Interviewer: The target is a DNA-binding helix-turn-helix protein from the Terrabacteria group, possibly one domain of it: MGKLYLGDSMLSERLLDIRDEAELNQEDMAEILKVSQSNYSRWENGKELIPLSKLNILCNHFKVSMDYVIGITRTSKSTKKYKFSNEIIGQRLKEFRKSNEITQTELANILNTTQSTISAYESGKTTLLTAFALEIVNKYNISLDWLCGRK

The starting design is a 90-residue minibinder: MTEEENREARRVYFILSLRRISKIARENGLDPSEAIEELAEAYEEIGEYLKLRRALREIMRGFFKKNGLSSEEFKKFQEKLNEDEDEAAQ

Computed backbone of the complex, before any changes:
Amino acid sequence: MGKLYLGDSMLSERLLDIRDEAELNQEDMAEILKVSQSNYSRWENGKELIPLSKLNILCNHFKVSMDYVIGITRTSKSTKKYKFSNEIIGQRLKEFRKSNEITQTELANILNTTQSTISAYESGKTTLLTAFALEIVNKYNISLDWLCGRK
Amino acid sequence: MTEEENREARRVYFILSLRRISKIARENGLDPSEAIEELAEAYEEIGEYLKLRRALREIMRGFFKKNGLSSEEFKKFQEKLNEDEDEAAQ
Repeated sequence: MGKLYLGDSMLSERLLDIRDEAELNQEDMAEILKVSQSNYSRWENGKELIPLSKLNILCNHFKVSMDYVIGITRTSKSTKKYKFSNEIIGQRLKEFRKSNEITQTELANILNTTQSTISAYESGKTTLLTAFALEIVNKYNISLDWLCGRK
Repeated sequence: MTEEENREARRVYFILSLRRISKIARENGLDPSEAIEELAEAYEEIGEYLKLRRALREIMRGFFKKNGLSSEEFKKFQEKLNEDEDEAAQ
């Protein structure tokens, strides 16, 4: 009922809130994240989801948790800086899947994707899409910070 | 955020903002009454937590500017308010 508005709405609104509090413009944010201002603007306006690798950079820079940015928690503080690793995410995704007793095919069906896509994520070959990460953390009440190796 | 979580987050941030602006005003011999009225009006008008948070921050920033308090002082004020918010969320 309120789930649809929490995920997408909170992420883009939180990006704006963080930028406004820091008194930065969108060009400043783009420079920090090493992207074009146009790309950053699309994320902040909710036209596109910020990639997990860029979210990691943002969280390291502003000392906030990923869970705070996506609206799972109101507790913002995260003082450690973390390397982004597809390998760690893949391991955590596999661990999550097995602890919930679901197969790669079942997870693929839940996310409306293919088993080969899930396999590529778990092996670390490709970066987990933010949309899929959000679906997982919201549906199973797990931490995005945990999934991404930030705790 | 659920409707209940949004309502609680809005209420908590509003109360914390009132306490902190009153404290800084008292410490500096300032009159916070106009800022308090603006905070209350924004609280009544804005139903979404993050939009409210931004609006209240702008009002409090304006109070600092009007009364000659520095940007550095406002930054420290924001940090303390954020700490209060984190504590309340636990």

Where do they meet?

Designer: The structures and outcomes here are a model's predictions, plausible but unmeasured. The binder's third helix lies along a target helix carrying M10, E13, R14, L16, D17, D20 and E21, with E23 just beyond. Its fourth helix reaches the target's E21 and a loop from R74 to K77.

Interviewer: Is the pair Y49F and K51R an upgrade over the starting design for binding?

Designer: No, it's a large predicted downgrade, with no reliable pose. The binder's Y49 only grazes the target's R14 and R74, and its K51 grazes E13. Such faint contacts don't explain the loss, and neither edit can be singled out.

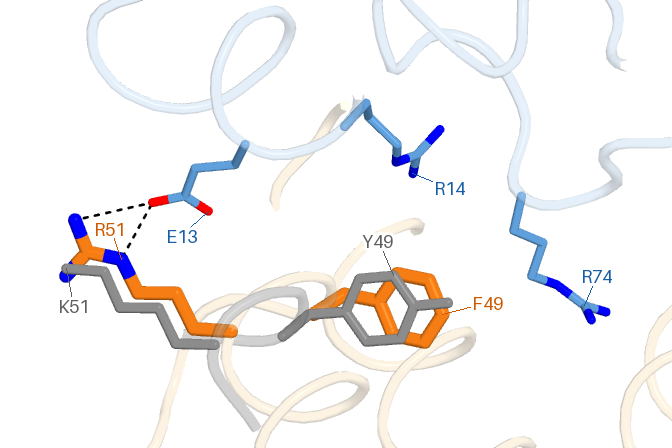
Y49F and K51R near target residues E13, R14 and R74, with old side chains gray, new ones orange and the target's blue. Throughout, dashed lines are the polar contacts of just the one model drawn; only those that persist from model to model count as bonds in the text.

Interviewer: What's your verdict on L50R: a help, a hindrance, or neither?

Designer: A major hindrance in the model, which can't place this mutant confidently. L50 rests against the target's M10, E13 and R14. Arginine probably suits the greasy parts of those side chains poorly, and it brings positive charge close to R14.

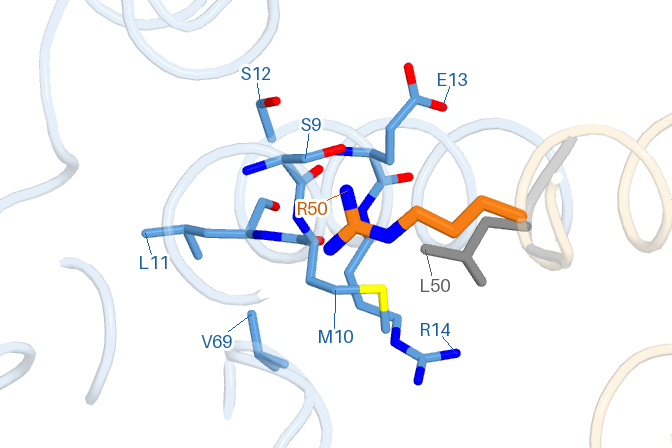
L50R laid onto the earlier pose, among target residues including M10, E13 and R14.

Interviewer: With R57Q and D86E, is binding tightened or loosened?

Designer: Greatly loosened, by the look of the prediction, and no convincing pose remains. R57 forms salt bridges with the target's D17 and D20, which neutral glutamine can't do. D86 hydrogen-bonds to the target's S76, and glutamate may overreach. Either edit could be responsible.

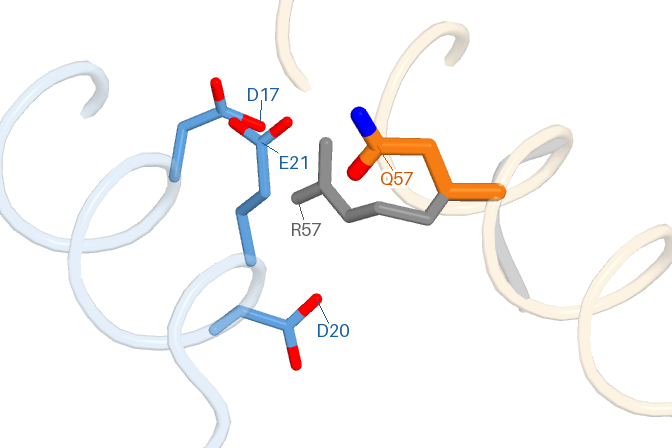
R57Q laid onto the earlier pose, beside target residues D17, D20 and E21.

Interviewer: Would E48L with Q78Y be an upgrade?

Designer: No, a steep predicted downgrade, without a dependable pose. E48, in a binder loop, has no lasting target contact, and Q78, on the fourth helix, just brushes the target's E21. Tyrosine may be too bulky there, but the contacts don't settle the cause.

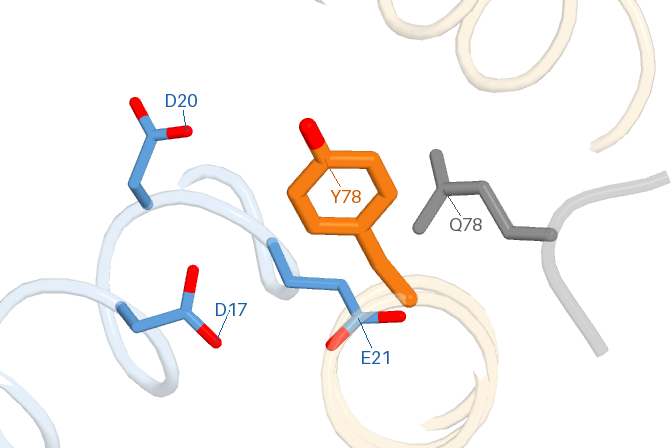
Q78Y laid onto the earlier pose, near target residues D17, D20 and E21.

Interviewer: How do you judge L50S together with D86E?

Designer: A serious hindrance to modelled binding, and the pose becomes uncertain. Serine offers little of leucine's packing surface for the target's M10, E13 and R14, while glutamate lengthens the side chain that meets T75 and S76. Their effects can't be separated.

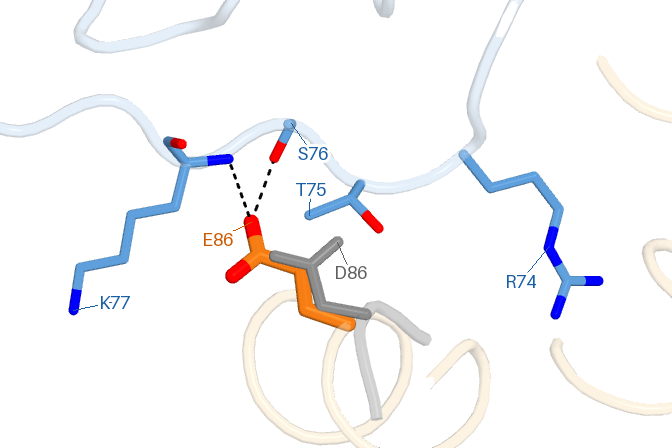
D86E beside target residues R74, T75, S76 and K77.

Interviewer: Does N82R tighten or loosen binding?

Designer: It tightens it, going by the prediction. On the fourth helix, N82's hydrogen bond to the target's E21 becomes a salt bridge from R82, so charge pairing is the likely reason. The binder's R53 also gains packing against D17, while its D86 settles against S76 and bonds to the backbone of K77. This mutant becomes the working design.

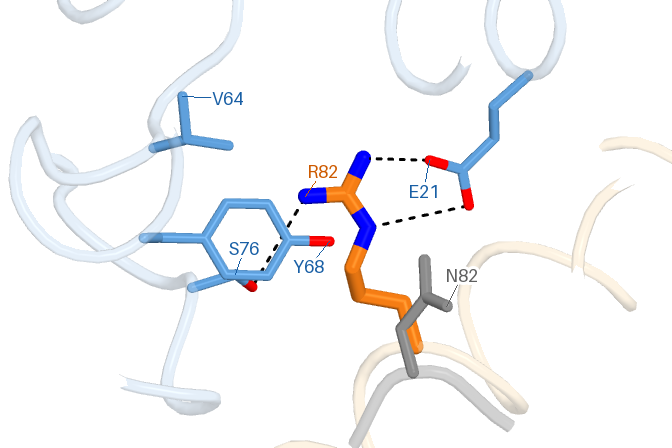
N82R with target residues E21, V64, Y68 and S76.

Interviewer: Is R57Y with D86S an upgrade over the working design?

Designer: No, it's predicted to be a big downgrade, with no trustworthy pose. Tyrosine can't replace R57's salt bridges to the target's D17 and D20. Serine is shorter than D86 and uncharged, so it may not keep the bonds to the target's S76 and K77. Both losses could matter.

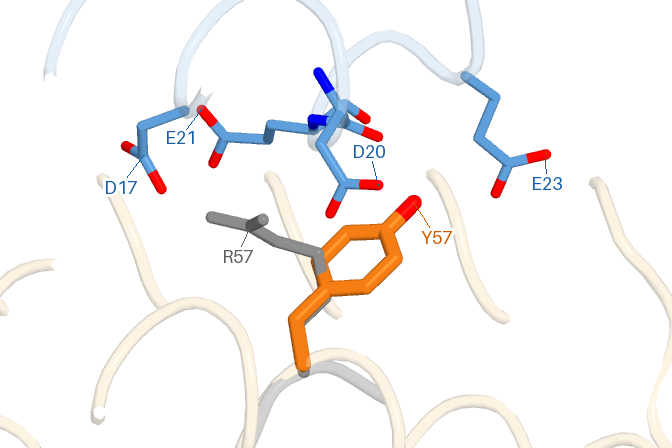
R57Y laid onto the earlier pose, beside target residues D17, D20, E21 and E23.

Interviewer: And your verdict on S22M with R82N?

Designer: A strong hindrance, as computed, leaving the pose unresolved. Returning to asparagine gives up the salt bridge to the target's E21. Yet the starting design docks with N82, so methionine may do harm too, although S22, on the binder's first helix, makes no regular target contact.

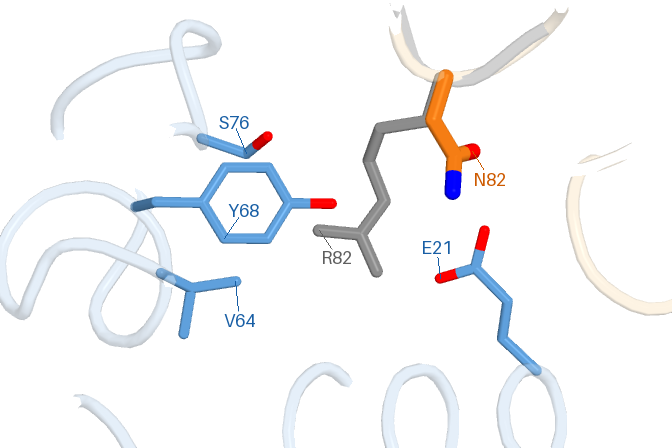
R82N laid onto the earlier pose, with target residues E21, V64, Y68 and S76.

Interviewer: With R82D alone, is binding tighter or looser?

Designer: Much looser, the prediction suggests, and no clear pose emerges. Aspartate puts a negative charge where arginine pairs with the target's negative E21. Attraction presumably turns to repulsion, which fits arginine outperforming neutral asparagine here.

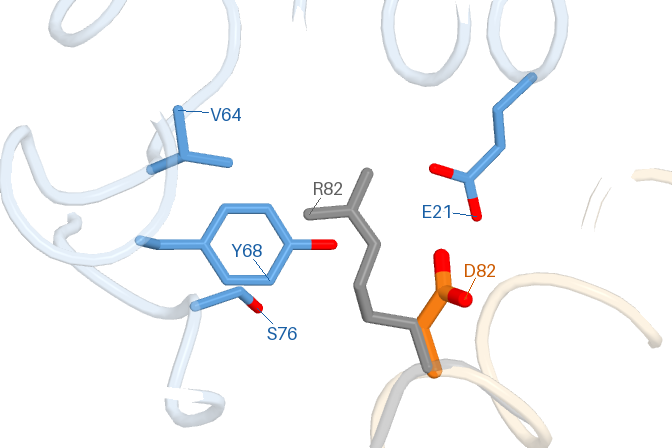
R82D laid onto the earlier pose, with target residues E21, V64, Y68 and S76.

Interviewer: Do S22D and E48G make an upgrade?

Designer: No, a predicted downgrade. Neither position keeps contact with the target before or after, and the binder's K51 actually gains a salt bridge to E13. The contacts don't account for the decline. Glycine might make the binder's loop floppier, but that's a guess.

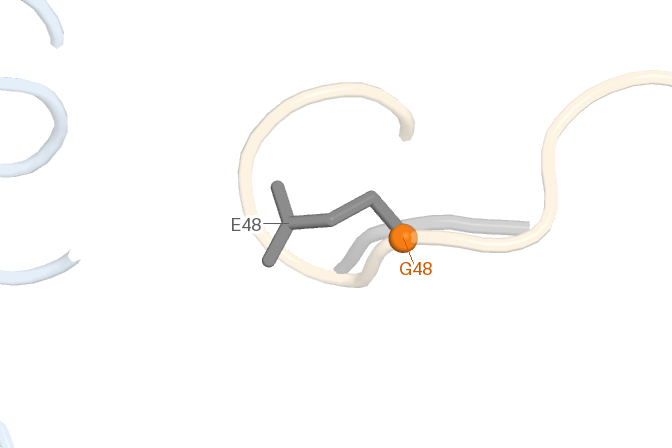
E48G, with no target residue close enough to be drawn.

Interviewer: Is S22D with Q78N a help, a hindrance, or neither?

Designer: A large help to predicted binding. Where Q78 only skims the target's E21, the shorter N78 packs against it and hydrogen-bonds to its backbone. The binder's F74 and K75 now lean on E23, and its R57 on D20, though its R54 loses a salt bridge to E13. D22 stays clear of the target, which points toward N78, but neither edit appears alone. Both enter the working design.

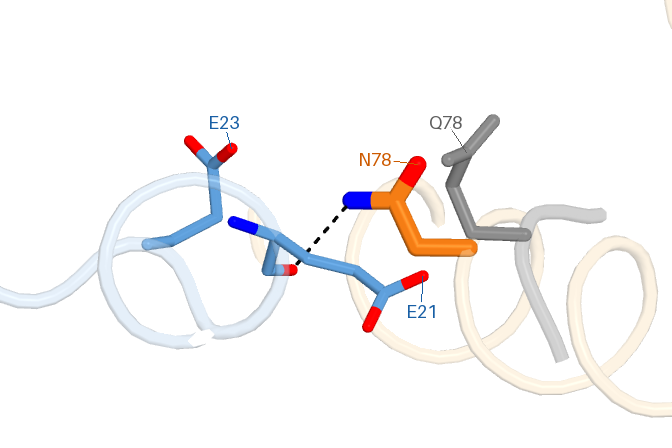
Q78N beside target residues E21 and E23.

Interviewer: What does Y49A do, tighten or loosen?

Designer: It loosens modelled binding considerably. Y49's light touch on the target's R14 disappears, and the binder's M1 no longer rests on R74. That seems little for so large a drop, so the ring may also support the binder's own shape.

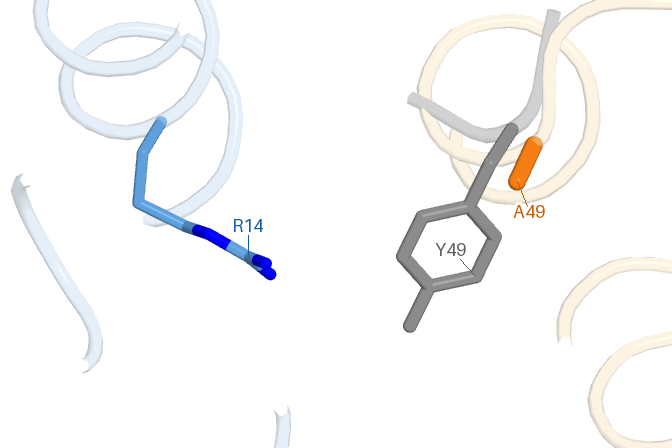
Y49A near target residue R14.

Interviewer: Are R57K and R61M an upgrade?

Designer: No, a severe predicted downgrade, with no settled pose. R57 pairs with the target's D17 and D20, while R61 pairs with D20 and E23 and bonds to D20's backbone. Lysine keeps the charge but lacks arginine's broad hydrogen-bonding tip, and methionine is uncharged. I can't tell whether lysine alone would be tolerated.

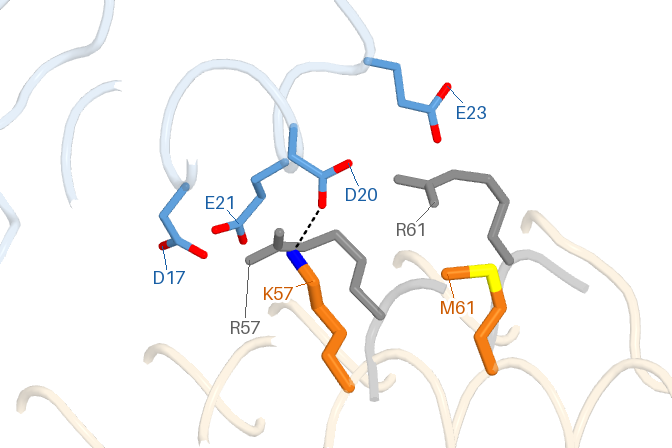
R57K and R61M with target residues D17, D20, E21 and E23.

Interviewer: What's the verdict on A89Y?

Designer: Neither help nor hindrance, really, in the model. Near the binder's tail, A89 hardly reaches the target's R74 and T75. Tyrosine packs against R74, and the binder's E8 gains a salt bridge to that same residue. Contacts at this edge seem to add little, and the working design keeps alanine.

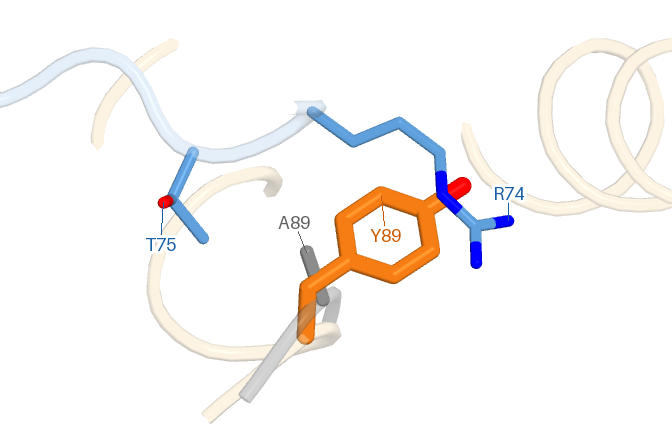
A89Y beside target residues R74 and T75.

Interviewer: With L50W and R54K, is binding tightened or loosened?

Designer: Sharply loosened, judging by the prediction. Tryptophan keeps the packing on the target's R14 but loses M10 and E13, perhaps because it fits less well than leucine. K54 scarcely reaches the target's L16, which R54 packs against. The binder's K75 shifts from E23 to A22, and its R57 gains a salt bridge to E21, evidently too little to compensate. Either edit may contribute.

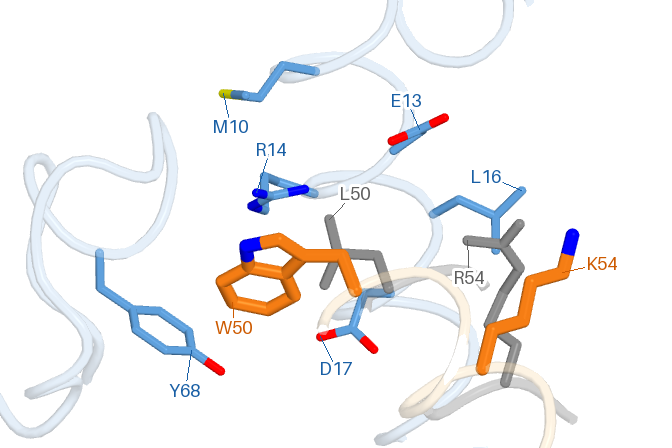
L50W and R54K with target residues M10, E13, R14, L16, D17 and Y68.

Interviewer: Is L50S with D86E an upgrade when made on the current working design?

Designer: No, it's again a large predicted downgrade, though this time there is a pose. S50 touches and hydrogen-bonds to the target's E13 but gives up M10 and R14. E86 holds on to S76 but loses T75 and the backbone of K77, and the binder's K75 leaves E23. Both edited positions cover less of the target, so the blame remains unassigned.

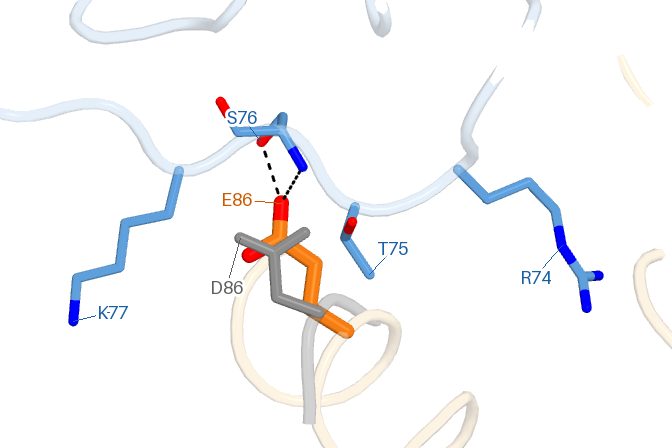
D86E with target residues R74, T75, S76 and K77.

Interviewer: Which design comes out best overall?

Designer: The one carrying S22D, Q78N and N82R, which is predicted to bind far better than the start and has a confidently modelled interface: MTEEENREARRVYFILSLRRIDKIARENGLDPSEAIEELAEAYEEIGEYLKLRRALREIMRGFFKKNGLSSEEFKKFNEKLREDEDEAAQ

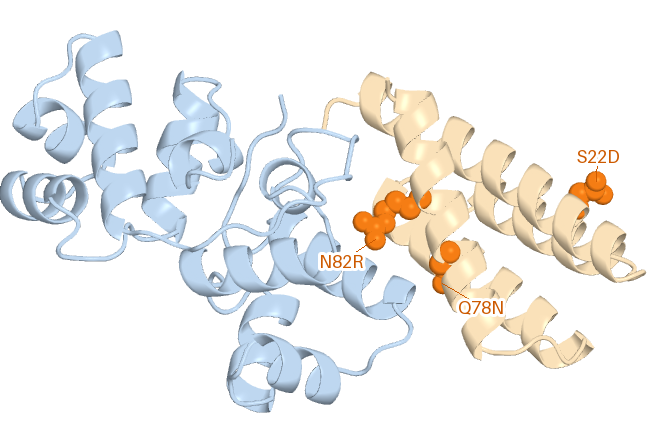
The final complex, with the target pale blue, the binder pale orange and side chains that differ from the start as orange spheres.

Interviewer: So what does this target want from a binder?

Designer: The predictions favor positive side chains facing its acidic run of D17, D20, E21 and E23. Binder arginines at 53, 57, 61 and 82 supply them, with the most direct evidence at 82. They also favor a compact asparagine at 78 for the backbone of the target's E21, leucine at 50 against M10, E13 and R14, and aspartate at 86 for the loop around S76. Arginine at 54 covers the target's L16, and tyrosine at 49 is worth keeping despite its faint contact. The support for 54, 57, 61, 78 and 86 comes only from paired edits, and 53 is never varied.

The predictions argue against an acid at 82, arginine at 50 and alanine at 49. Every mutant that replaces L50, R57 or D86 fares much worse, and extra bulk at 89 brings no expected gain.